# Changing a minibinder against a PknH-like domain

The target is a PknH-like extracellular domain-containing protein from Mycobacteriaceae.

Target sequence: MGPVESQPLGGDVQPPHCTGAWGPGYRATYDGTGFTGMAIGVLAQGQAHRIAQSVLAFPDPAAAQRIYDKLIGDWNACQNTHAVFSFQGASTEIDIKTPRPIGDINTLMLVPTTSPVPGQQCERGMALRGNVIVDVRVCSPTVGSAGYSITRAIADKVR

Starting minibinder: DDDDDVDFVVAVVIQRNGRSVLITLTLFRDGRFAIFPAGPVELFPPEVMAQLRRLKRLARRGPRNRREFRRAARRFARDAERYARR

In silico complex, binder last:
Amino acid sequence: MGPVESQPLGGDVQPPHCTGAWGPGYRATYDGTGFTGMAIGVLAQGQAHRIAQSVLAFPDPAAAQRIYDKLIGDWNACQNTHAVFSFQGASTEIDIKTPRPIGDINTLMLVPTTSPVPGQQCERGMALRGNVIVDVRVCSPTVGSAGYSITRAIADKVR
Amino acid sequence: DDDDDVDFVVAVVIQRNGRSVLITLTLFRDGRFAIFPAGPVELFPPEVMAQLRRLKRLARRGPRNRREFRRAARRFARDAERYARR
Repeated sequence: MGPVESQPLGGDVQPPHCTGAWGPGYRATYDGTGFTGMAIGVLAQGQAHRIAQSVLAFPDPAAAQRIYDKLIGDWNACQNTHAVFSFQGASTEIDIKTPRPIGDINTLMLVPTTSPVPGQQCERGMALRGNVIVDVRVCSPTVGSAGYSITRAIADKVR
Repeated sequence: DDDDDVDFVVAVVIQRNGRSVLITLTLFRDGRFAIFPAGPVELFPPEVMAQLRRLKRLARRGPRNRREFRRAARRFARDAERYARR
């Protein structure tokens, strides 16, 4: 059986250095970083409930650390920025909020301001465990801490 | 704020021979179940995969089965984890 990939799809984020803040597992974010293994999936339950979850393995912890630090740095550089995601002629406008660490899990709230779902919110979670990056986005009008919770559960299982 | 949307999550992460598998089993507070396999799940033996199929059937029945779902999810995680450590 071949790899199971799910997109956060192709498409462009403007400004481009905010691509990693929008969603986990974009090829534009991770291509060329040297990951050696990847599992990514996306689940939608109606229009309002969307989950993207991923783990990416690197050759060693130092390689993973370098990429993780760059990605968190990009989150910080993109905080309180309005960004535009474009894909196949459609676009979504996104307010990127302030990153918030909770222990060793980094979280980031996004508000897709042009979403047809009233009150839609997304919570990013990202964690580093040895040579593995855990990267998550959960979108729901009642997202709460689901991004954190799923990120923590995955991270606690990384060997 | 904390965990308001999530009741519980069980995760399994396996990395073997350059392959990665990620499975999460999430119960949300509004009663939704999410079962999320990614990667080459054929790495698991048939009896472990049968447990995942049973979980999918429980999830289709809806939130009245949340206690049974939790118990089955924890058993799945335990068995998958034990296999992965070989």

Every structure and binding outcome here is a prediction, with no experimental measurement behind it.

## The binder's second helix and N-terminal loop

The first mutant carries Glu81Gln, and is predicted to underperform its parent, the starting design. Glu81, on the binder's second helix, forms a salt bridge with the target's Lys157. Glutamine is similar in size but uncharged, and only grazes that lysine. Binder Ser20 gains a hydrogen bond to the backbone of target Met38, but losing the charge pair appears to matter more. Glu81 stays.

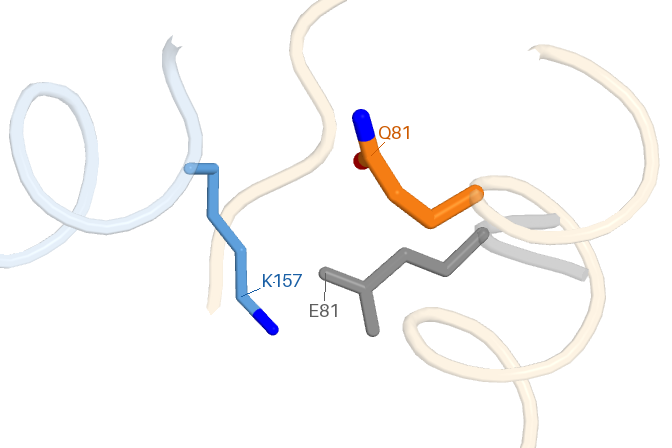
Glu81Gln beside the target's Lys157, with the old side chain in gray, the new one in orange and target residues in blue. Only one of the repeated predictions is pictured each time, with dashes for its possible hydrogen bonds; the text counts only contacts that most of the models share.

Bearing Asp5Glu, the binder is expected to bind less strongly. Asp5, in the N-terminal loop, hydrogen-bonds to the target's Thr142 and rests against that residue and Val143. Glutamate keeps the charge but loses the bond and only brushes the pair. Its extra carbon probably puts the carboxylate out of position.

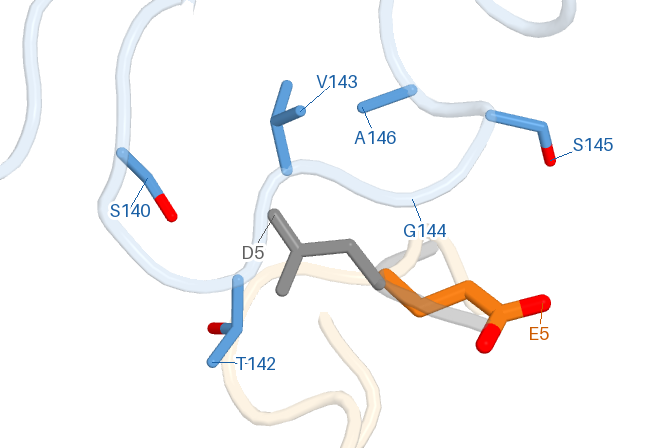
Asp5Glu with the target's Ser140 and the stretch from Thr142 to Ala146.

Asp5Arg is likely very detrimental to binding relative to the parent. The long, positive arginine finds no lasting contact with the target, and binder Ala11 also loses touch with target Ala153. Together with the glutamate result, this suggests that the site favors a short acid, so Asp5 stays.

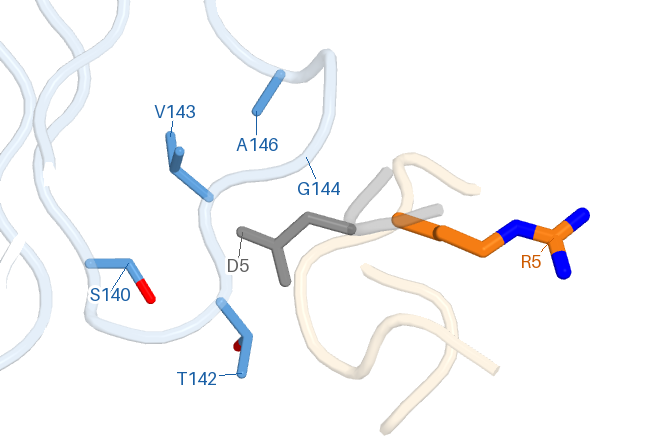
Asp5Arg near the target's Ser140, Thr142, Val143, Gly144 and Ala146.

## The binder's strands

Per the model, binding after Val9Tyr moves sharply downward. Val9, on the first strand, sits against Ala153 in a target helix. With tyrosine, the binder can no longer be placed reliably, so there are no new contacts to interpret. A large ring may simply not fit where strand and helix lie so close.

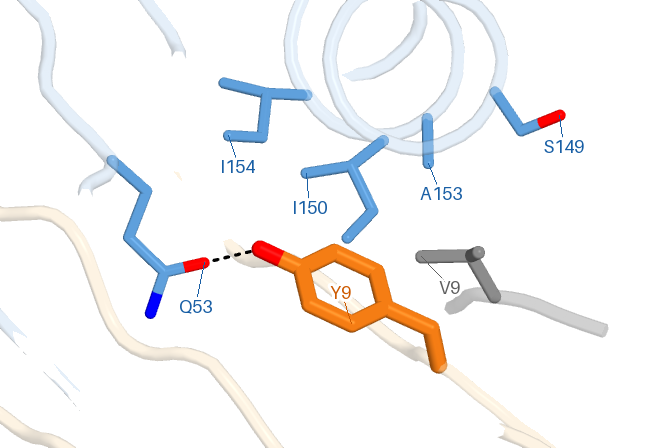
Val9Tyr with the target's Gln53, Ser149, Ile150, Ala153 and Ile154.

With Phe36Tyr, predicted binding worsens considerably. Phe36, on the third strand, lies across the target's Gly41, Val42, Leu43 and Gln53. Tyrosine keeps most of these neighbors, trading Gly41 for Ile51. That modest shift does not explain so large a drop, though placing a hydroxyl in a mostly nonpolar patch could be costly.

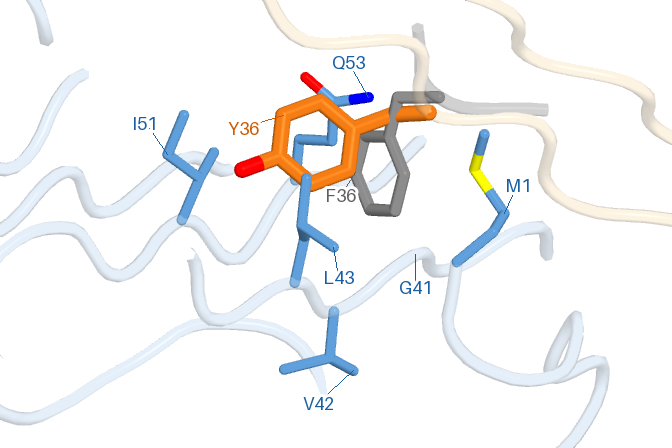
Phe36Tyr among the target's Met1, Gly41, Val42, Leu43, Ile51 and Gln53.

The mutant carrying Ile14Gln is predicted to fall far short of the parent. Ile14, on the first strand, has no regular contact with the target, yet the mutant yields no dependable model of the complex. Contacts cannot account for this. Side chains alternate faces along a strand, so Ile14 may support the binder's own core while its neighbor Val13 meets the target.

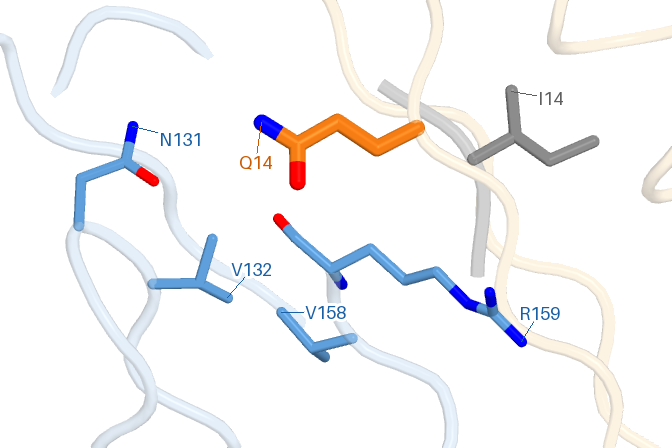
Ile14Gln with the target's Asn131, Val132, Val158 and Arg159.

With Ala34Thr, the binder is modelled to hold the target less strongly. Ala34, on the third strand, only skims the target's Leu43, Gln45 and Ile51, whereas threonine presses against Leu43 and Ile51. Elsewhere, the N-terminal loop rearranges its contacts and binder Ser20 leaves target Met38. Closer local packing may come at the price of how the rest of the binder sits, and Ala34 stays.

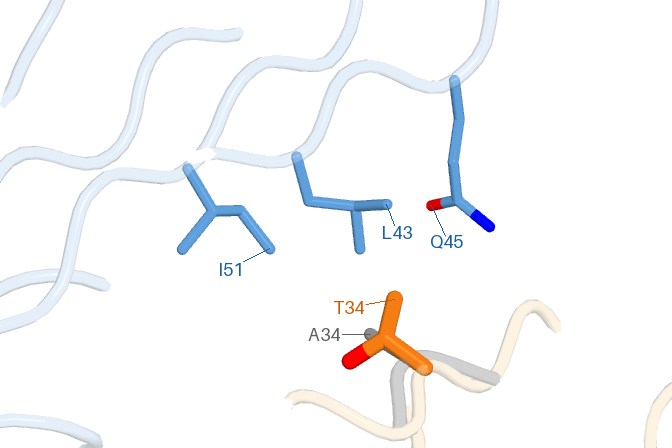
Ala34Thr facing the target's Leu43, Gln45 and Ile51.

Gln15Pro is likely to do serious harm to binding. Gln15, on the first strand, makes only glancing contact with the target's Ala57 and Val132, and the proline mutant's position on the target is uncertain. Proline lacks a backbone NH and restricts backbone angles, so the likelier cause is a disturbed strand.

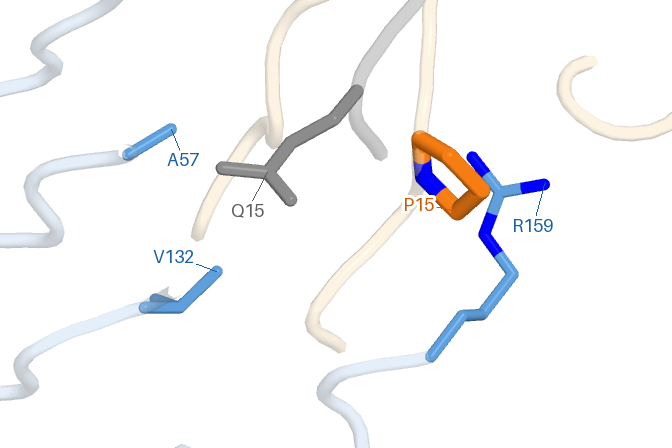
Gln15Pro, with the mutant laid onto the parent's pose, near the target's Ala57, Val132 and Arg159.

After Leu22Tyr, computed binding drops steeply. Leu22, on the second strand, nestles between the target's Gln53, Ser54 and Val55 on one side and Ile154 on the other. The tyrosine mutant has no convincing docked arrangement. A rigid ring with a polar tip is probably too much for this enclosed space.

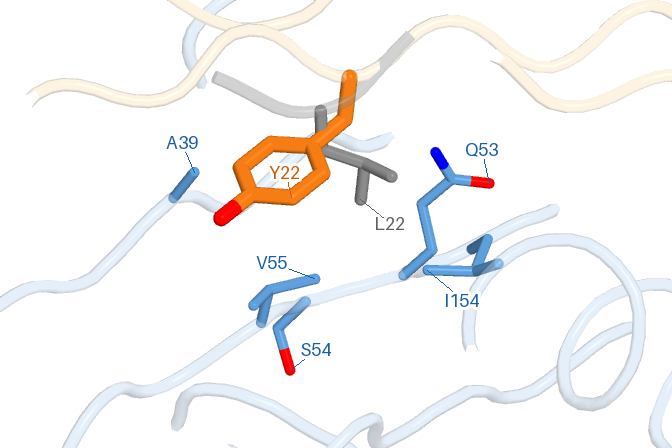
Leu22Tyr among the target's Ala39, Gln53, Ser54, Val55 and Ile154.

For Val9Ala, the prediction is that binding worsens greatly. Alanine trims the branches that let binder Val9 lean on target Ala153, and the complex again cannot be modelled with confidence. Since both a larger and a smaller residue fare badly, valine seems to offer the right size, perhaps along with its natural preference for strands.

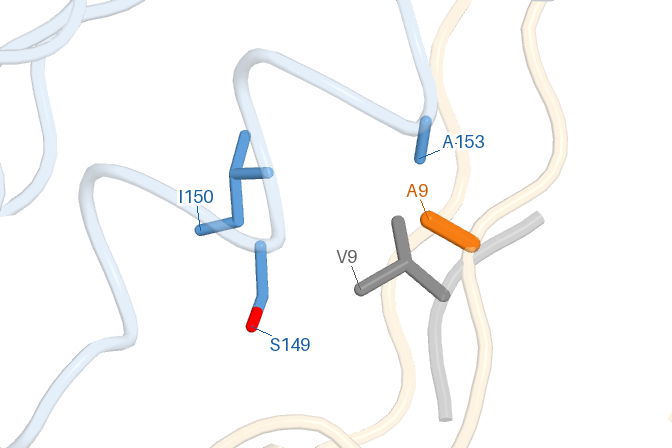
Val9Ala beside the target's Ser149, Ile150 and Ala153.

Carrying Phe28Asn, the binder is expected to underperform the parent by a wide margin. Phe28, on the second strand, meets the target's Ile51 in a hydrophobic contact. Asparagine is smaller and polar, and leaves the binding mode unresolved. The ring plausibly covers nonpolar surface that an amide cannot. The starting design remains the parent.

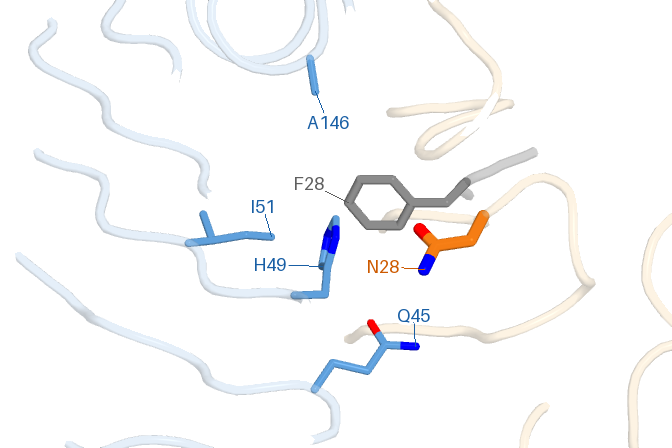
Phe28Asn with the target's Gln45, His49, Ile51 and Ala146.

## Loops near the target's His49 and Thr142

Bearing Asp30Ser, the binder is predicted to bind more strongly. Asp30, in a loop before the third strand, only brushes the target's His49, and serine has no persistent contact at all. The gains appear at binder Asp4, which now hydrogen-bonds to target His49 and Ser140. Removing one acid may let another approach the histidine. Although binder Asp5 loses target Val143 and binder Ala11 loses target Ala153, this mutant becomes the parent.

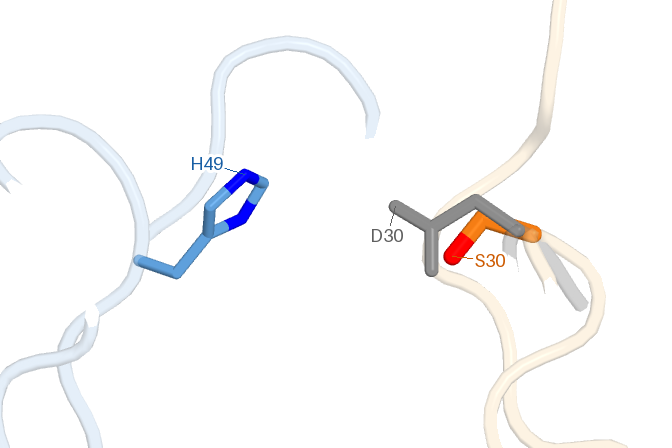
Asp30Ser near the target's His49.

Asp3Asn is likely detrimental to binding relative to this new parent. Either residue at this N-terminal loop position just grazes the target's Thr142. Farther away, binder Ala11 regains target Ala153, while binder Ser20 loses a hydrogen bond to the backbone of target Met38. The local contacts offer no clear explanation, and Asp3 stays.

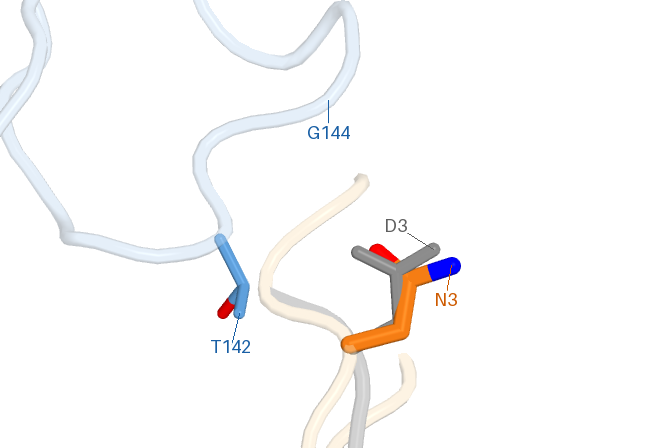
Asp3Asn near the target's Thr142 and Gly144.

## The binder's second strand and second helix

Per the model, binding after Ser20Ile moves upward. In the parent, Ser20 on the second strand hydrogen-bonds to the backbone of target Met38 and contacts Met38 and Ala39. Isoleucine gives up the bond but spreads over the target's Gly37, Met38, Val55 and Ala57, and binder Ala11 returns to target Ala153. Covering this nonpolar patch appears to be worth more than the hydrogen bond. The change is carried forward.

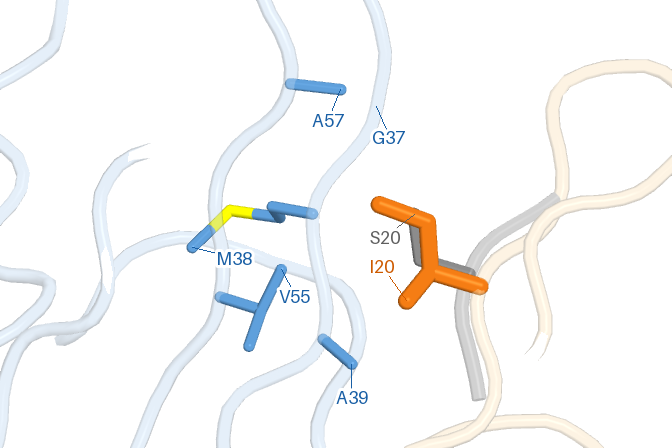
Ser20Ile against the target's Gly37, Met38, Ala39, Val55 and Ala57.

The next mutant combines Leu22Val and Ala77Glu, and predicted binding improves. Binder Val22 keeps the target's Val55 and Ile154, releases Gln53 and Ser54, and picks up Ala39. Like the tyrosine result, this fits a site with limited room. On the second helix, Ala77 has no sustained target contact, but Glu77 forms a salt bridge with target Lys157. Binder Gln15 also gains a hydrogen bond to the backbone of target Arg159. Neither change is tested alone, so the credit cannot be divided, and both enter the parent.

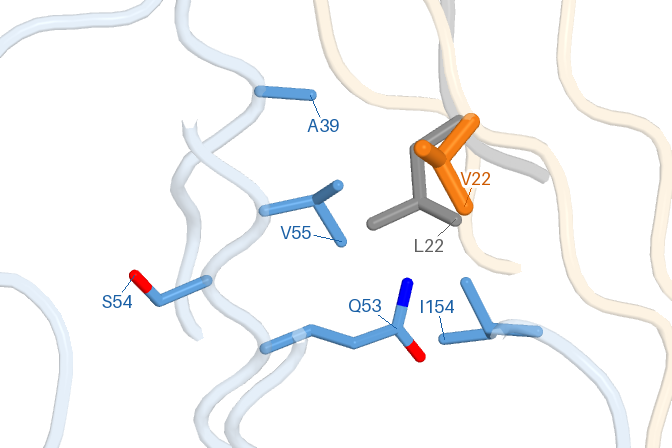
Leu22Val with the target's Ala39, Gln53, Ser54, Val55 and Ile154.

## The binder's N-terminal loop and third strand

The mutant carrying Asp5Pro is predicted to underperform the parent. By now, binder Asp5 lies against the target's Gly144 and hydrogen-bonds to both the side chain and backbone of Ser145. Proline can make neither bond and keeps no stable contact. Neighboring Asp4 also loses its bonds to target His49 and Ser140, suggesting that the change unseats more of the loop. Asp5 is retained.

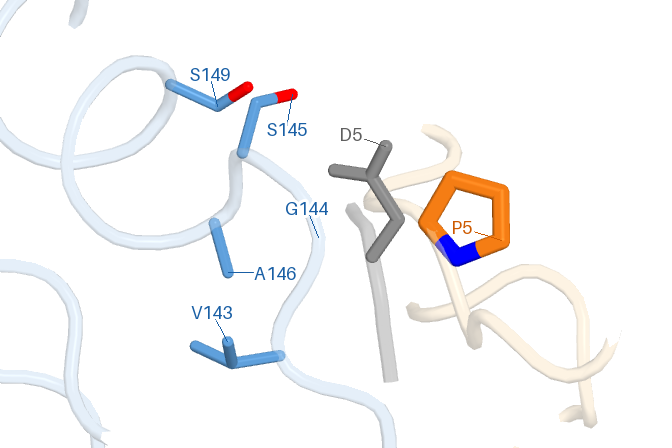
Asp5Pro with the target's Val143, Gly144, Ser145, Ala146 and Ser149.

With Ala38Gly, the binder is expected to bind less strongly. Ala38, on the third strand, rests its methyl group on the target's Ala39, while glycine only skims that residue and target Val4. Binder Gln15 also swaps its hydrogen bond from the target's Arg159 backbone to Asn131. Glycine probably costs both a small hydrophobic contact and some strand rigidity, so Ala38 stays.

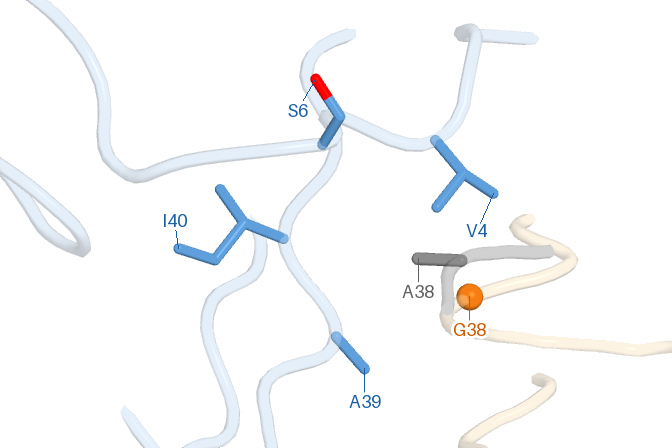
Ala38Gly near the target's Val4, Ser6, Ala39 and Ile40.

Asp5Pro together with Ala34Met is likely unfavorable for binding relative to the parent. Methionine reaches firmly onto the target's Leu43, Gln45 and Ile51, which binder Ala34 only skims. Pro5 again loses the target's Gly144 and Ser145, and binder Asp4 again lets go of target His49 and Ser140. Proline alone already lowers predicted binding, so methionine does not rescue it, but its own effect is unknown. Neither change is kept.

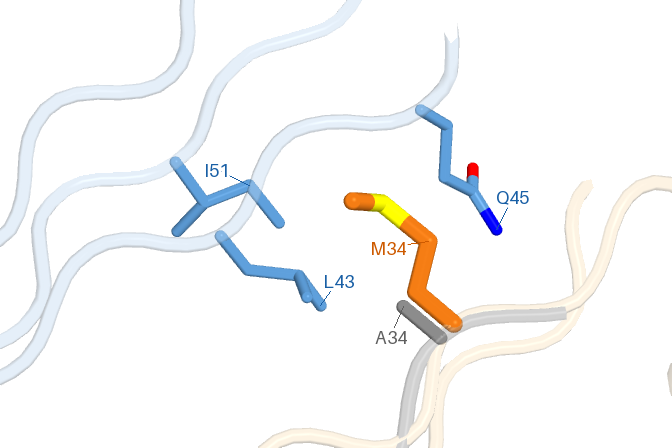
Ala34Met facing the target's Leu43, Gln45 and Ile51.

## What this target wants from a binder

The best design carries Ser20Ile, Leu22Val, Asp30Ser and Ala77Glu, and is predicted to bind far better than the starting design, with a confidently modelled interface.

Final sequence: DDDDDVDFVVAVVIQRNGRIVVITLTLFRSGRFAIFPAGPVELFPPEVMAQLRRLKRLARRGPRNRREFRRAARRFERDAERYARR

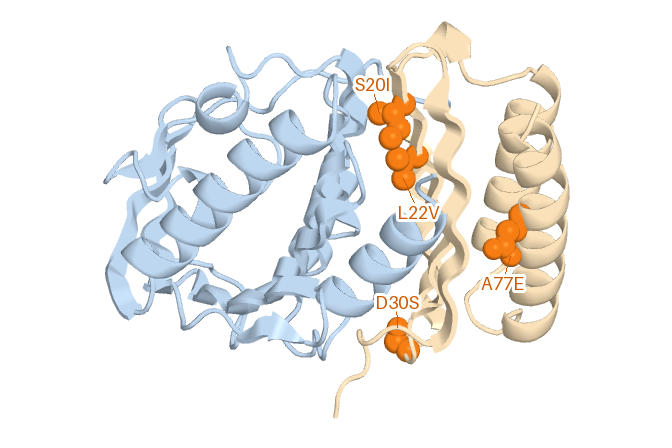
The whole final complex, with the target in pale blue, the binder in pale orange and the side chains that differ from the start as orange spheres.

The predictions favor a hydrophobic strand face with closely matched side chain sizes. Binder Val9, Ala11 and Val13 follow the target from Ala153 to Val158. Position 20 favors isoleucine over serine near target Met38, position 22 suits a compact aliphatic residue between target Val55 and Ile154, and position 38 prefers alanine to glycine. Phenylalanines at 28 and 36 cover the target's Ile51 and the patch around Leu43.

Around that face, the predictions favor well-placed polar groups. Short acids at binder positions 4 and 5 hydrogen-bond to the target's His49, Ser140, Thr142 and Ser145, while glutamates at 77 and 81 pair with target Lys157. Binder Thr24 bonds to target Gln53, and binder Arg32 to target Gln45 and His49, though neither position is varied here. Position 30 does better with serine than aspartate.

The changes to avoid, according to the models, are tyrosine at binder positions 9, 22 or 36, alanine at 9, polar amides at 14 or 28, and proline at 5 or 15. Longer side chains at 5 and neutral amides in place of Asp3 or Glu81 are also disfavored. More contact is no guarantee of better predicted binding, as threonine at 34 shows, and a residue that stays clear of the target, like Ile14, can still matter a great deal.